The target is an HdeA/HdeB family protein from Stappiaceae.

Target sequence: MRLAVFAVIALAAQPAFAWSETEQYDAASQLGSVIAAEGFCDMAYNQSAISAYIESTVPADDMGFASLLDTTVDIAVYNQEGMAQSQKTAHCTQMRRVAKSFGFID

Starting binder sequence: LRDLERLIERAAGRARSRRELEQIEEIFLRAIDLGMIPDAMAALPGEKVTKAEAREFVRREFDRLIREHDASQ

Predicted structure:
């Protein structure tokens, strides 16, 4: 009686993408600034588009992004409160371009 | 420094791990370096705070918060 042993080699597929701490920080910073600008610059974002952006940008297993995002929103809100009128105009002009690029507005 | 302390405490209250505290600290240090929090540092009349002093304040606050987190484990 002979036992045939089939070695099943399951190569675990590594995630096709992972991101560095620098990429995580930059994404949280950019998104946090754009989120803080919604009300400050009189915009109204598509909430489903925000969810889609996060799902396509943040690795599904990243458990730290939300905390970083909340922190960057808080800092951005504080920074907006200190803006002079011309600073606000320049800032909101740029934030409208970024929000459109992210698909949050048309 | 009162506004900076308030922002730190608010952010740290959301952290659930030592790693999150360290990452949040980096956000504040970068924000100081980029001049994003200068108004908070100058909030008190007659008090002047350099970037180096603000960075040291942030590092000291997070050293305390990390020690408190580690002691609670």
């Amino acid at each position: 009686m002979r036992l045939a042993v089939f070695a099943v080699i399951a190569l675990a597929a590594q995630p096709a993408f992972a991101w560095s701490e620098t990429e995580q920080y930059d994404a949280a910073s950019q998104l946090g600034s754009v989120i803080a600008a919604e009300g400050f610059c009189d915009m109204a974002y598509n909430q489903s588009a925000i969810s889609a952006y996060i799902e396509s940008t943040v690795p599904a297993d990243d458990m730290g992004f939300a905390s970083l995002l909340d922190t960057t929103v808080d800092i951005a809100v504080y920074n907006q409160e200190g803006m002079a009128q011309s600073q606000k105009t320049a800032h909101c002009t740029q934030m409208r371009r970024v929000a459109k690029s992210f698909g949050f507005i048309d | 420094l009162r506004d900076l302390e308030r922002l730190i405490e608010r952010a740290a209250g959301r952290a659930r791990s030592r790693r999150e505290l360290e990452q949040i600290e980096e956000i504040f240090l970068r924000a100081i370096d980029l001049g994003m929090i200068p108004d908070a540092m100058a909030a008190l009349p007659g008090e002047k705070v350099t970037k180096a002093e603000a960075r040291e304040f942030v590092r000291r606050e997070f050293d305390r918060l990390i020690r408190e987190h580690d002691a609670s484990q």

All structures and binding outcomes here are computed predictions, not laboratory measurements.

## Trial 1: R14 and F28

For the binder mutations R14->N and F28->I, the predicted binding outlook is negative. R14, on helix 1, forms salt bridges with target D70 and D74; neutral asparagine gives these up, hydrogen-bonding to D70 and resting against target S67. On helix 2, F28 covers target T71 and I75, which the smaller isoleucine hardly reaches. Either loss could matter. The starting design remains the incumbent, the best design so far and the base for the next mutations.

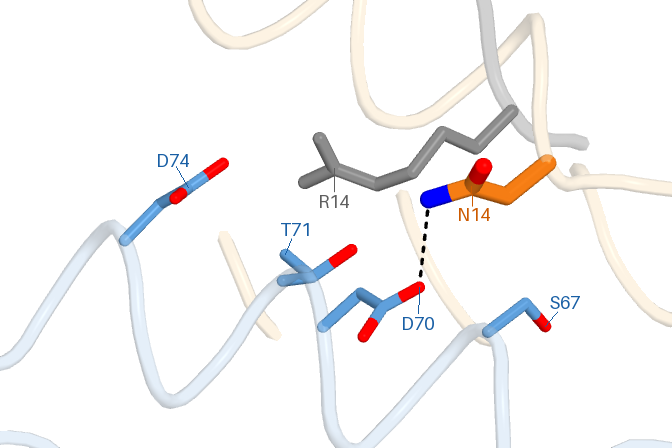
R14->N beside target S67, D70, T71 and D74, with the old side chain gray, the new one orange and target residues blue. In every panel, a dashed line is a polar contact in that particular model; the text follows the consensus of the predictions, so the two can differ.

## Trial 2: L44 and D63

The binder bearing L44->N and D63->G is predicted to engage the target much more tightly than the incumbent does. Neither position, on helices 3 and 4 respectively, holds a steady target contact before or after. Elsewhere, binder M36 now meets target I75 and binder I37 meets target Y78, suggesting an indirect effect on how helix 3 sits. Both mutations carry forward.

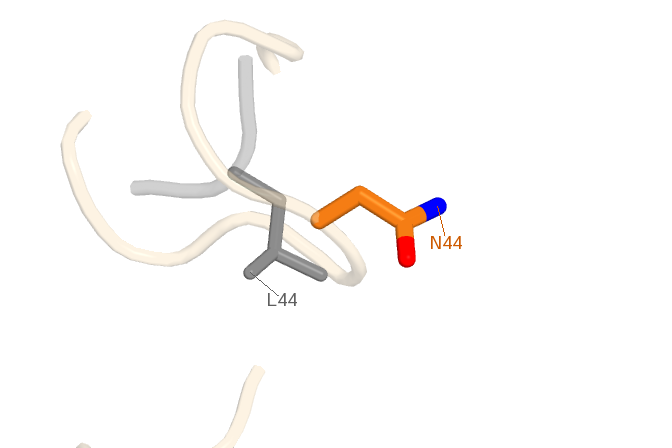
L44->N, with no target residue near enough to draw.

## Trial 3: R14 and F28

R14->Y with F28->W likely disfavors complex formation strongly. The variant cannot be placed reliably on the target, so there are no new contacts to read. Tyrosine lacks the charge that pairs with target D74, and tryptophan may be too bulky over target T71 and I75.

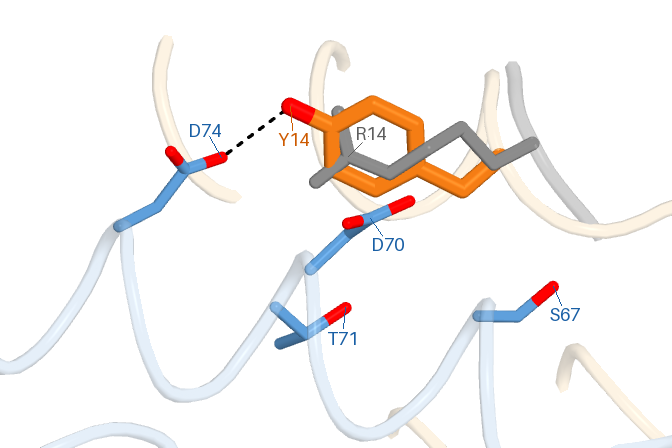
R14->Y with target S67, D70, T71 and D74.

## Trial 4: P38 and F57

Together, P38->V and F57->A help predicted binding. On helix 3, valine gives up proline's contact with target Y78, while nearby binder A40 settles against target Y78 and N79. Binder Q23 and M36 lose their packing on target L68 and I75, respectively, and position 57 on helix 4 stays out of the interface. Helix 3 may be reseating, though neither mutation can be credited alone. Both join the incumbent.

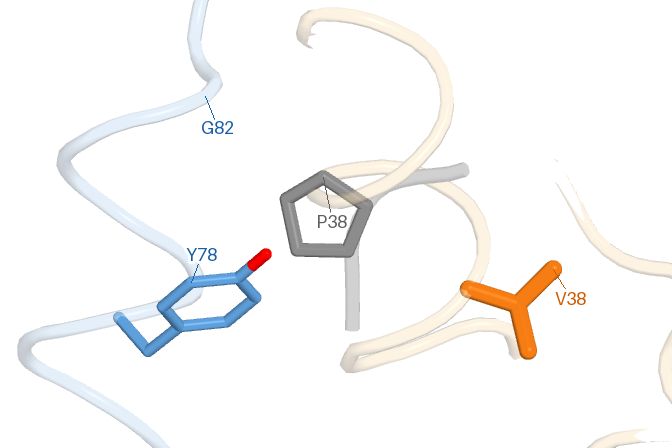
P38->V near target Y78 and G82.

## Trial 5: R10, E26, I27 and F28

With R10->L, E26->D, I27->V and F28->L, the computed binding outlook is strongly negative. Binder L10 still touches target D74 but cannot form a salt bridge. On the binder's helix 2, D26 leaves target Y25, V27 trades target Y25 and T72 for L68 and T71, and L28 keeps only target I75. The pose shifts as well, suggesting that similar but shorter side chains are poor substitutes here.

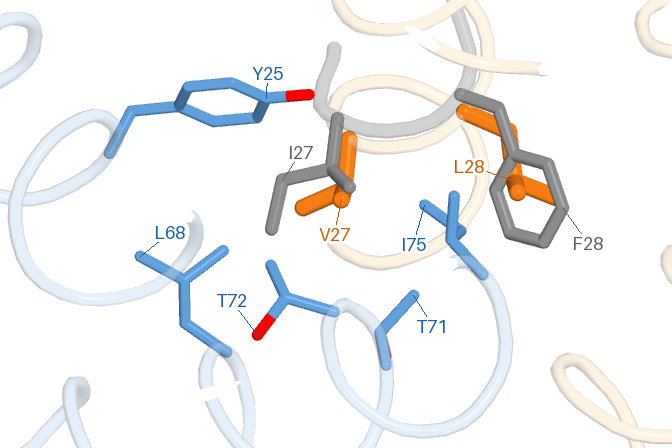
I27->V and F28->L among target Y25, L68, T71, T72 and I75.

## Trial 6: I27, R30, A31 and M41

The binder bearing I27->K, R30->Q, A31->G and M41->L is expected to hold the target far less tightly than the incumbent. No dependable binding arrangement emerges. The original residues collectively cover target Y25, T72, I75 and Y78. Placing a charge in that packing and a flexible glycine in helix 2 are both plausible costs.

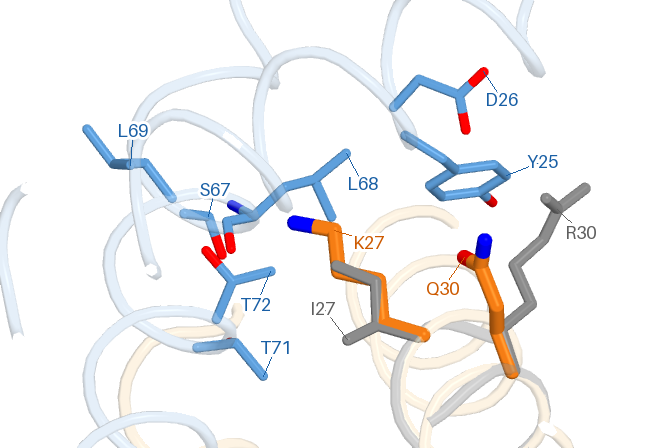
I27->K and R30->Q, overlaid on the incumbent's pose, near target Y25, D26, L68, T71 and T72.

## Trial 7: R19 and Q23

R19->L with Q23->L likely works heavily against complex formation. On helix 2, R19 loses its salt bridge to target E21. Position 23 only grazes the target as either glutamine or leucine, so the missing charge pair is the more obvious suspect, although binder M36 also parts from target N79.

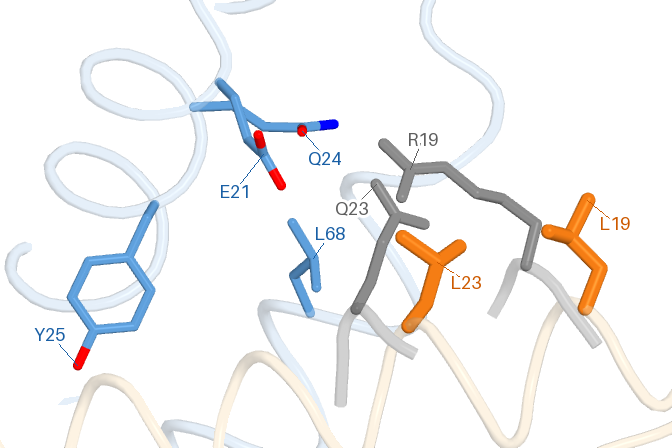
Q23->L and R19->L beside target E21, Q24, Y25 and L68.

## Trial 8: F28 and I37

The F28->W and I37->L mutations badly hurt predicted binding. In the incumbent, F28 lies on target T71 and I75, and I37 on target I75 and Y78; the variant has no trustworthy placement. Trial 3 shares both this result and the tryptophan, which hints at crowding without isolating it.

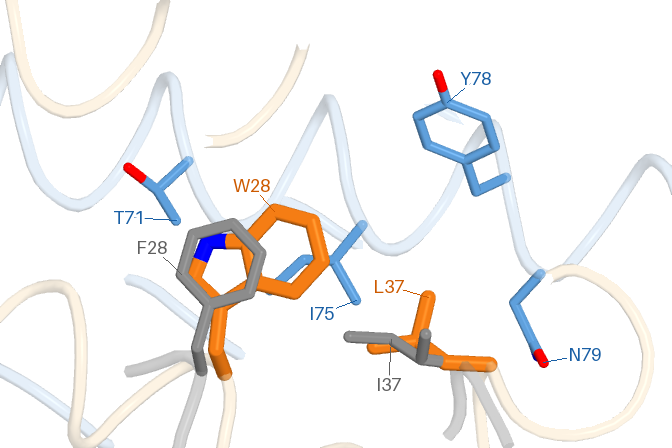
I37->L and F28->W with target T71, I75, Y78 and N79.

## Trial 9: Q23 and R30

For Q23->E and R30->H, the modelled binding outlook is negative. The long R30 side chain lies against target Y25, whereas histidine merely brushes target D26. Position 23 remains peripheral, but a negative charge there may be unwelcome near target E21.

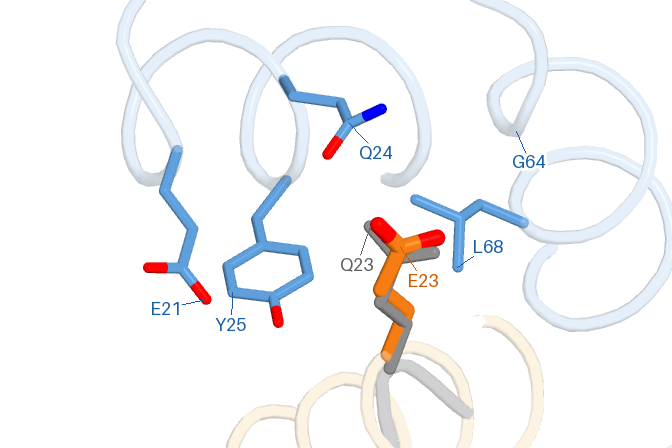
Q23->E among target E21, Q24, Y25, G64 and L68.

## Trial 10: L7 and E26

With L7->R and E26->I, the binder is predicted to engage far more weakly than the incumbent. L7 normally nestles against target D74 and Y78, and E26 against target Y25. The variant's placement is too uncertain to explain the loss, but arginine may fit leucine's space poorly, even with an acid nearby.

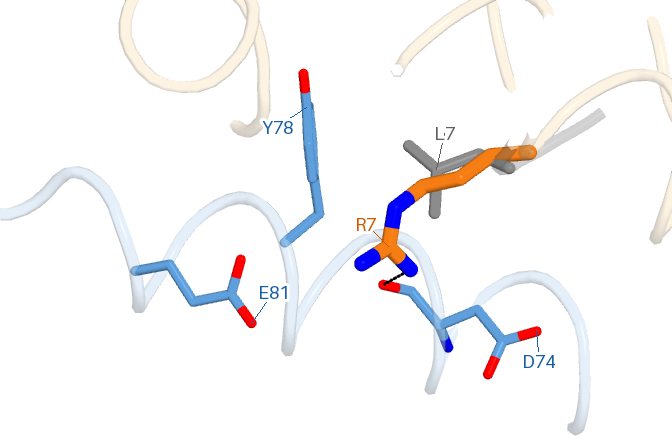
L7->R near target D74, Y78 and E81.

## Trial 11: A11 and Q23

A11->Q plus Q23->P likely disfavors complex formation by a wide margin. Where alanine simply rests on target T71, glutamine hydrogen-bonds to target T71 and D74. Yet binder D3 loses target Y78 as binder R2 takes it up, suggesting that the added bulk displaces helix 1. Proline makes no steady contact and may distort helix 2. New hydrogen bonds do not guarantee a better design.

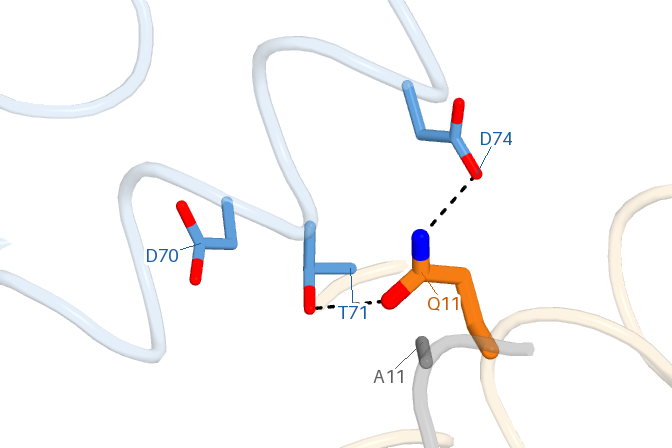
A11->Q with target D70, T71 and D74.

## Trial 12: I24 and R30

The I24->S and R30->H mutations hurt computed binding. Position 24 skims target L68 and T71 both before and after. Histidine again gives up target Y25, and the salt bridge from binder R19 to target E21 disappears. The echo of trial 9 points toward R30->H, though serine may also weaken helix 2.

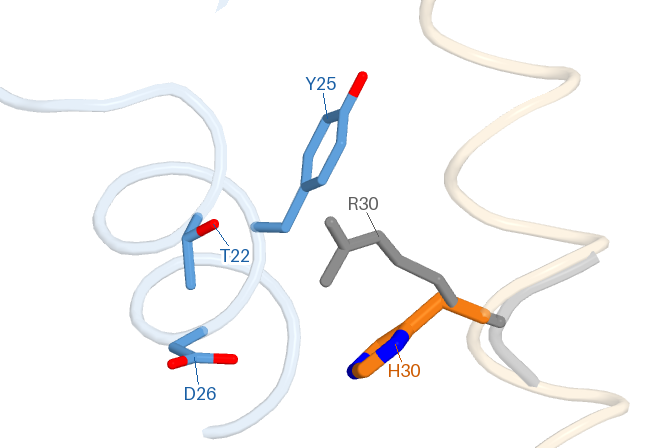
R30->H beside target T22, Y25 and D26.

## Trial 13: R10 and R14

For R10->S and R14->G, the predicted binding outlook is very poor. These arginines, a helical turn apart, both form salt bridges with target D74. Serine scarcely reaches it, glycine makes no lasting contact, and binder D3 loses its hydrogen bond to target Y78. This acidic patch appears to need long, positive partners.

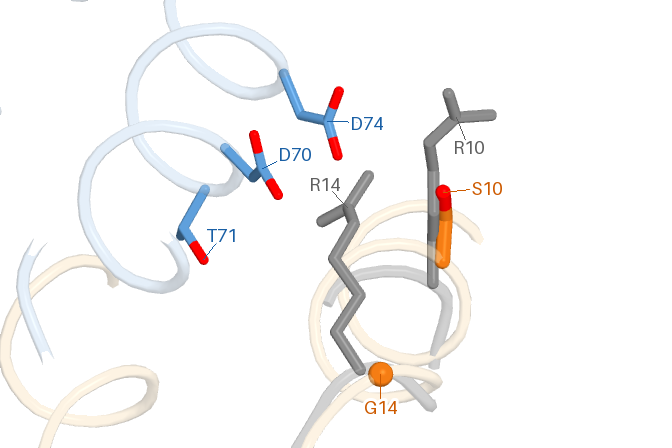
R14->G and R10->S opposite target D70, T71 and D74.

## Trial 14: R19, E26, I27 and R30

The binder bearing R19->A, E26->Q, I27->T and R30->K is modelled as binding much less tightly than the incumbent. Alanine removes the salt bridge to target E21. Positions 26 and 27 both leave target Y25, with threonine moving to target L68 and T71. Lysine preserves the Y25 contact at position 30, which is apparently not enough.

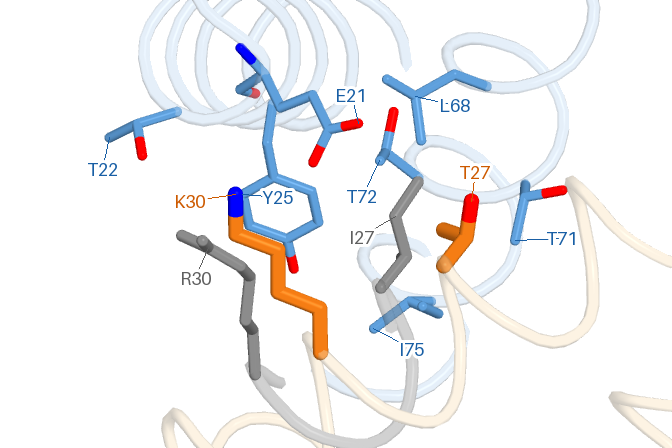
I27->T and R30->K near target Y25, L68, T71 and T72.

## Trial 15: L7, E26, F28 and R30

Combining L7->M, E26->Q, F28->Y and R30->G likely disfavors complex formation. Methionine keeps target Y78 while exchanging D74 for I75, and tyrosine retains phenylalanine's partners. The clearer damage is at target Y25, which positions 26 and 30 largely abandon. Binder R10 and A11 also lose packing, so the cost may be shared.

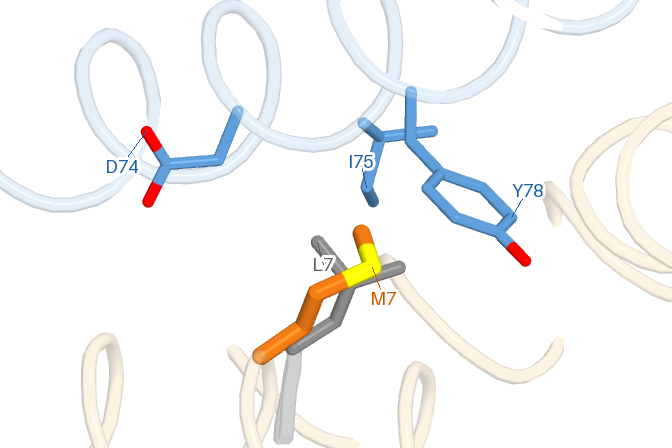
L7->M with target D74, I75 and Y78.

## Trial 16: R10 and E26

The R10->Q and E26->R mutations are expected to hurt binding. Position 26 swaps packing against target Y25 for a salt bridge to target E21, while position 10 loses its bridge to target D74. Binder I37 also slips off target Y78. The new charge pair seemingly cannot repay these losses.

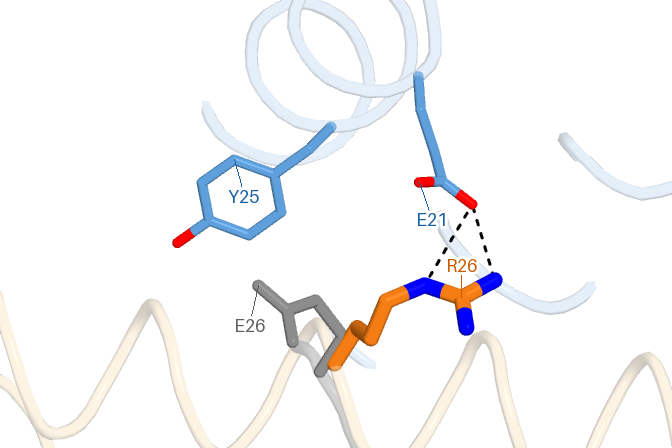
E26->R beside target E21 and Y25.

## Trial 17: I37 and A40

With I37->T and A40->V, the computed binding outlook is sharply negative. On helix 3, threonine exchanges hydrophobic contact with target I75 and Y78 for a backbone hydrogen bond to target N79. Alanine fits against target Y78 and N79, whereas valine only grazes Y78. Its branched side chain may keep the helix from approaching closely.

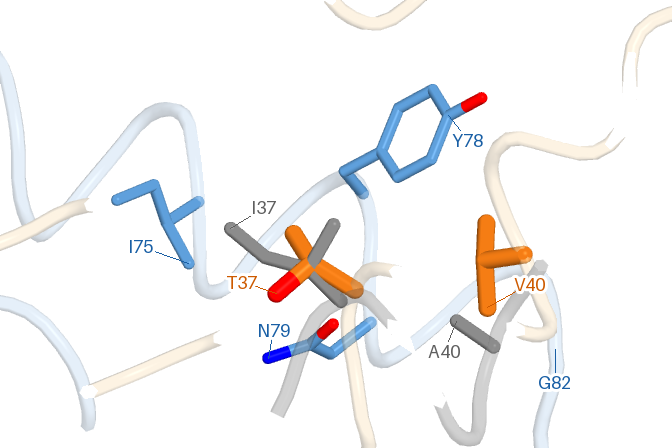
I37->T and A40->V near target I75, Y78, N79 and G82.

## Trial 18: D3, E20, L34 and P45

The binder bearing D3->E, E20->G, L34->N and P45->T is predicted to engage the target more tightly than the incumbent. Glutamate preserves position 3's hydrogen bond and packing with target Y78, and threonine lightly touches the same ring. Position 20 loses a faint contact with target S67, while position 34 stays outside the interface.

Elsewhere, binder Q23 gains packing against target Y25 and L68, and binder N44 against target Y78, although binder R10 and I37 lose some. These contacts do not single out a responsible mutation. All four are kept.

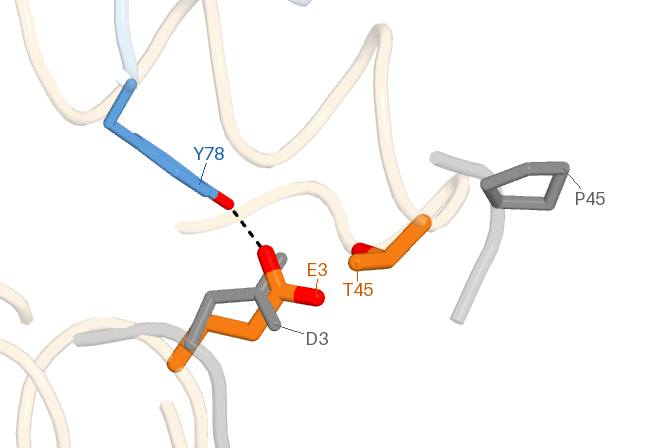
D3->E and P45->T around target Y78.

## The resulting design

The best design overall comes from trial 18 and also carries the mutations of trials 2 and 4. Its predicted binding is far better than the starting design's, and its interface is modelled with confidence.

Final binder sequence: LRELERLIERAAGRARSRRGLEQIEEIFLRAIDNGMIVDAMAANTGEKVTKAEAREAVRREFGRLIREHDASQ

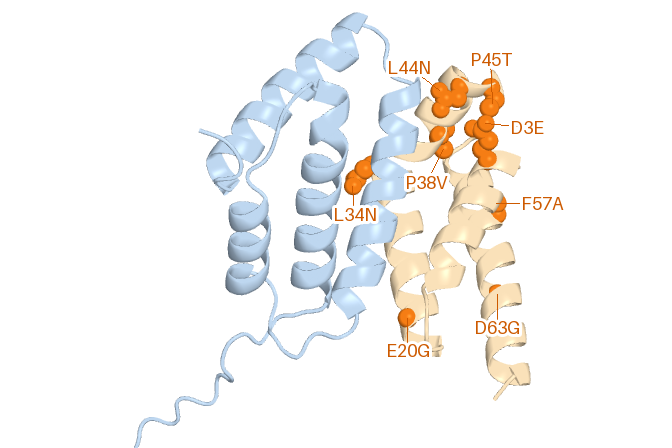
The whole final complex, with the target pale blue, the binder pale orange and side chains that differ from the start as orange spheres.

## What this target wants

Because every trial combines mutations, preferences at single positions are inferences. The predictions favor long, positive side chains facing the target's acids: binder R10 and R14 at target D74 and D70, and binder R19 at target E21.

They also favor closely sized hydrophobic packing. Binder I27 spans target Y25 and T72, binder F28 covers target T71 and I75, and alanines at binder positions 11 and 31 fit alongside. The long binder side chains E26 and R30 rest on target Y25, with R30 also pairing with target D26. Around target Y78 and neighboring I75 and N79, the favored binder offers a hydrogen-bonding acid at position 3, hydrophobic L7, I37 and M41, and a small A40.

The predicted gains come from preserving this core while changing its margins and positions outside the interface. The predictions argue against removing the interface arginines, shortening the side chains around target Y25, making positions 7, 27 or 37 polar, enlarging positions 11 or 40, or replacing binder F28 with tryptophan or a smaller aliphatic residue.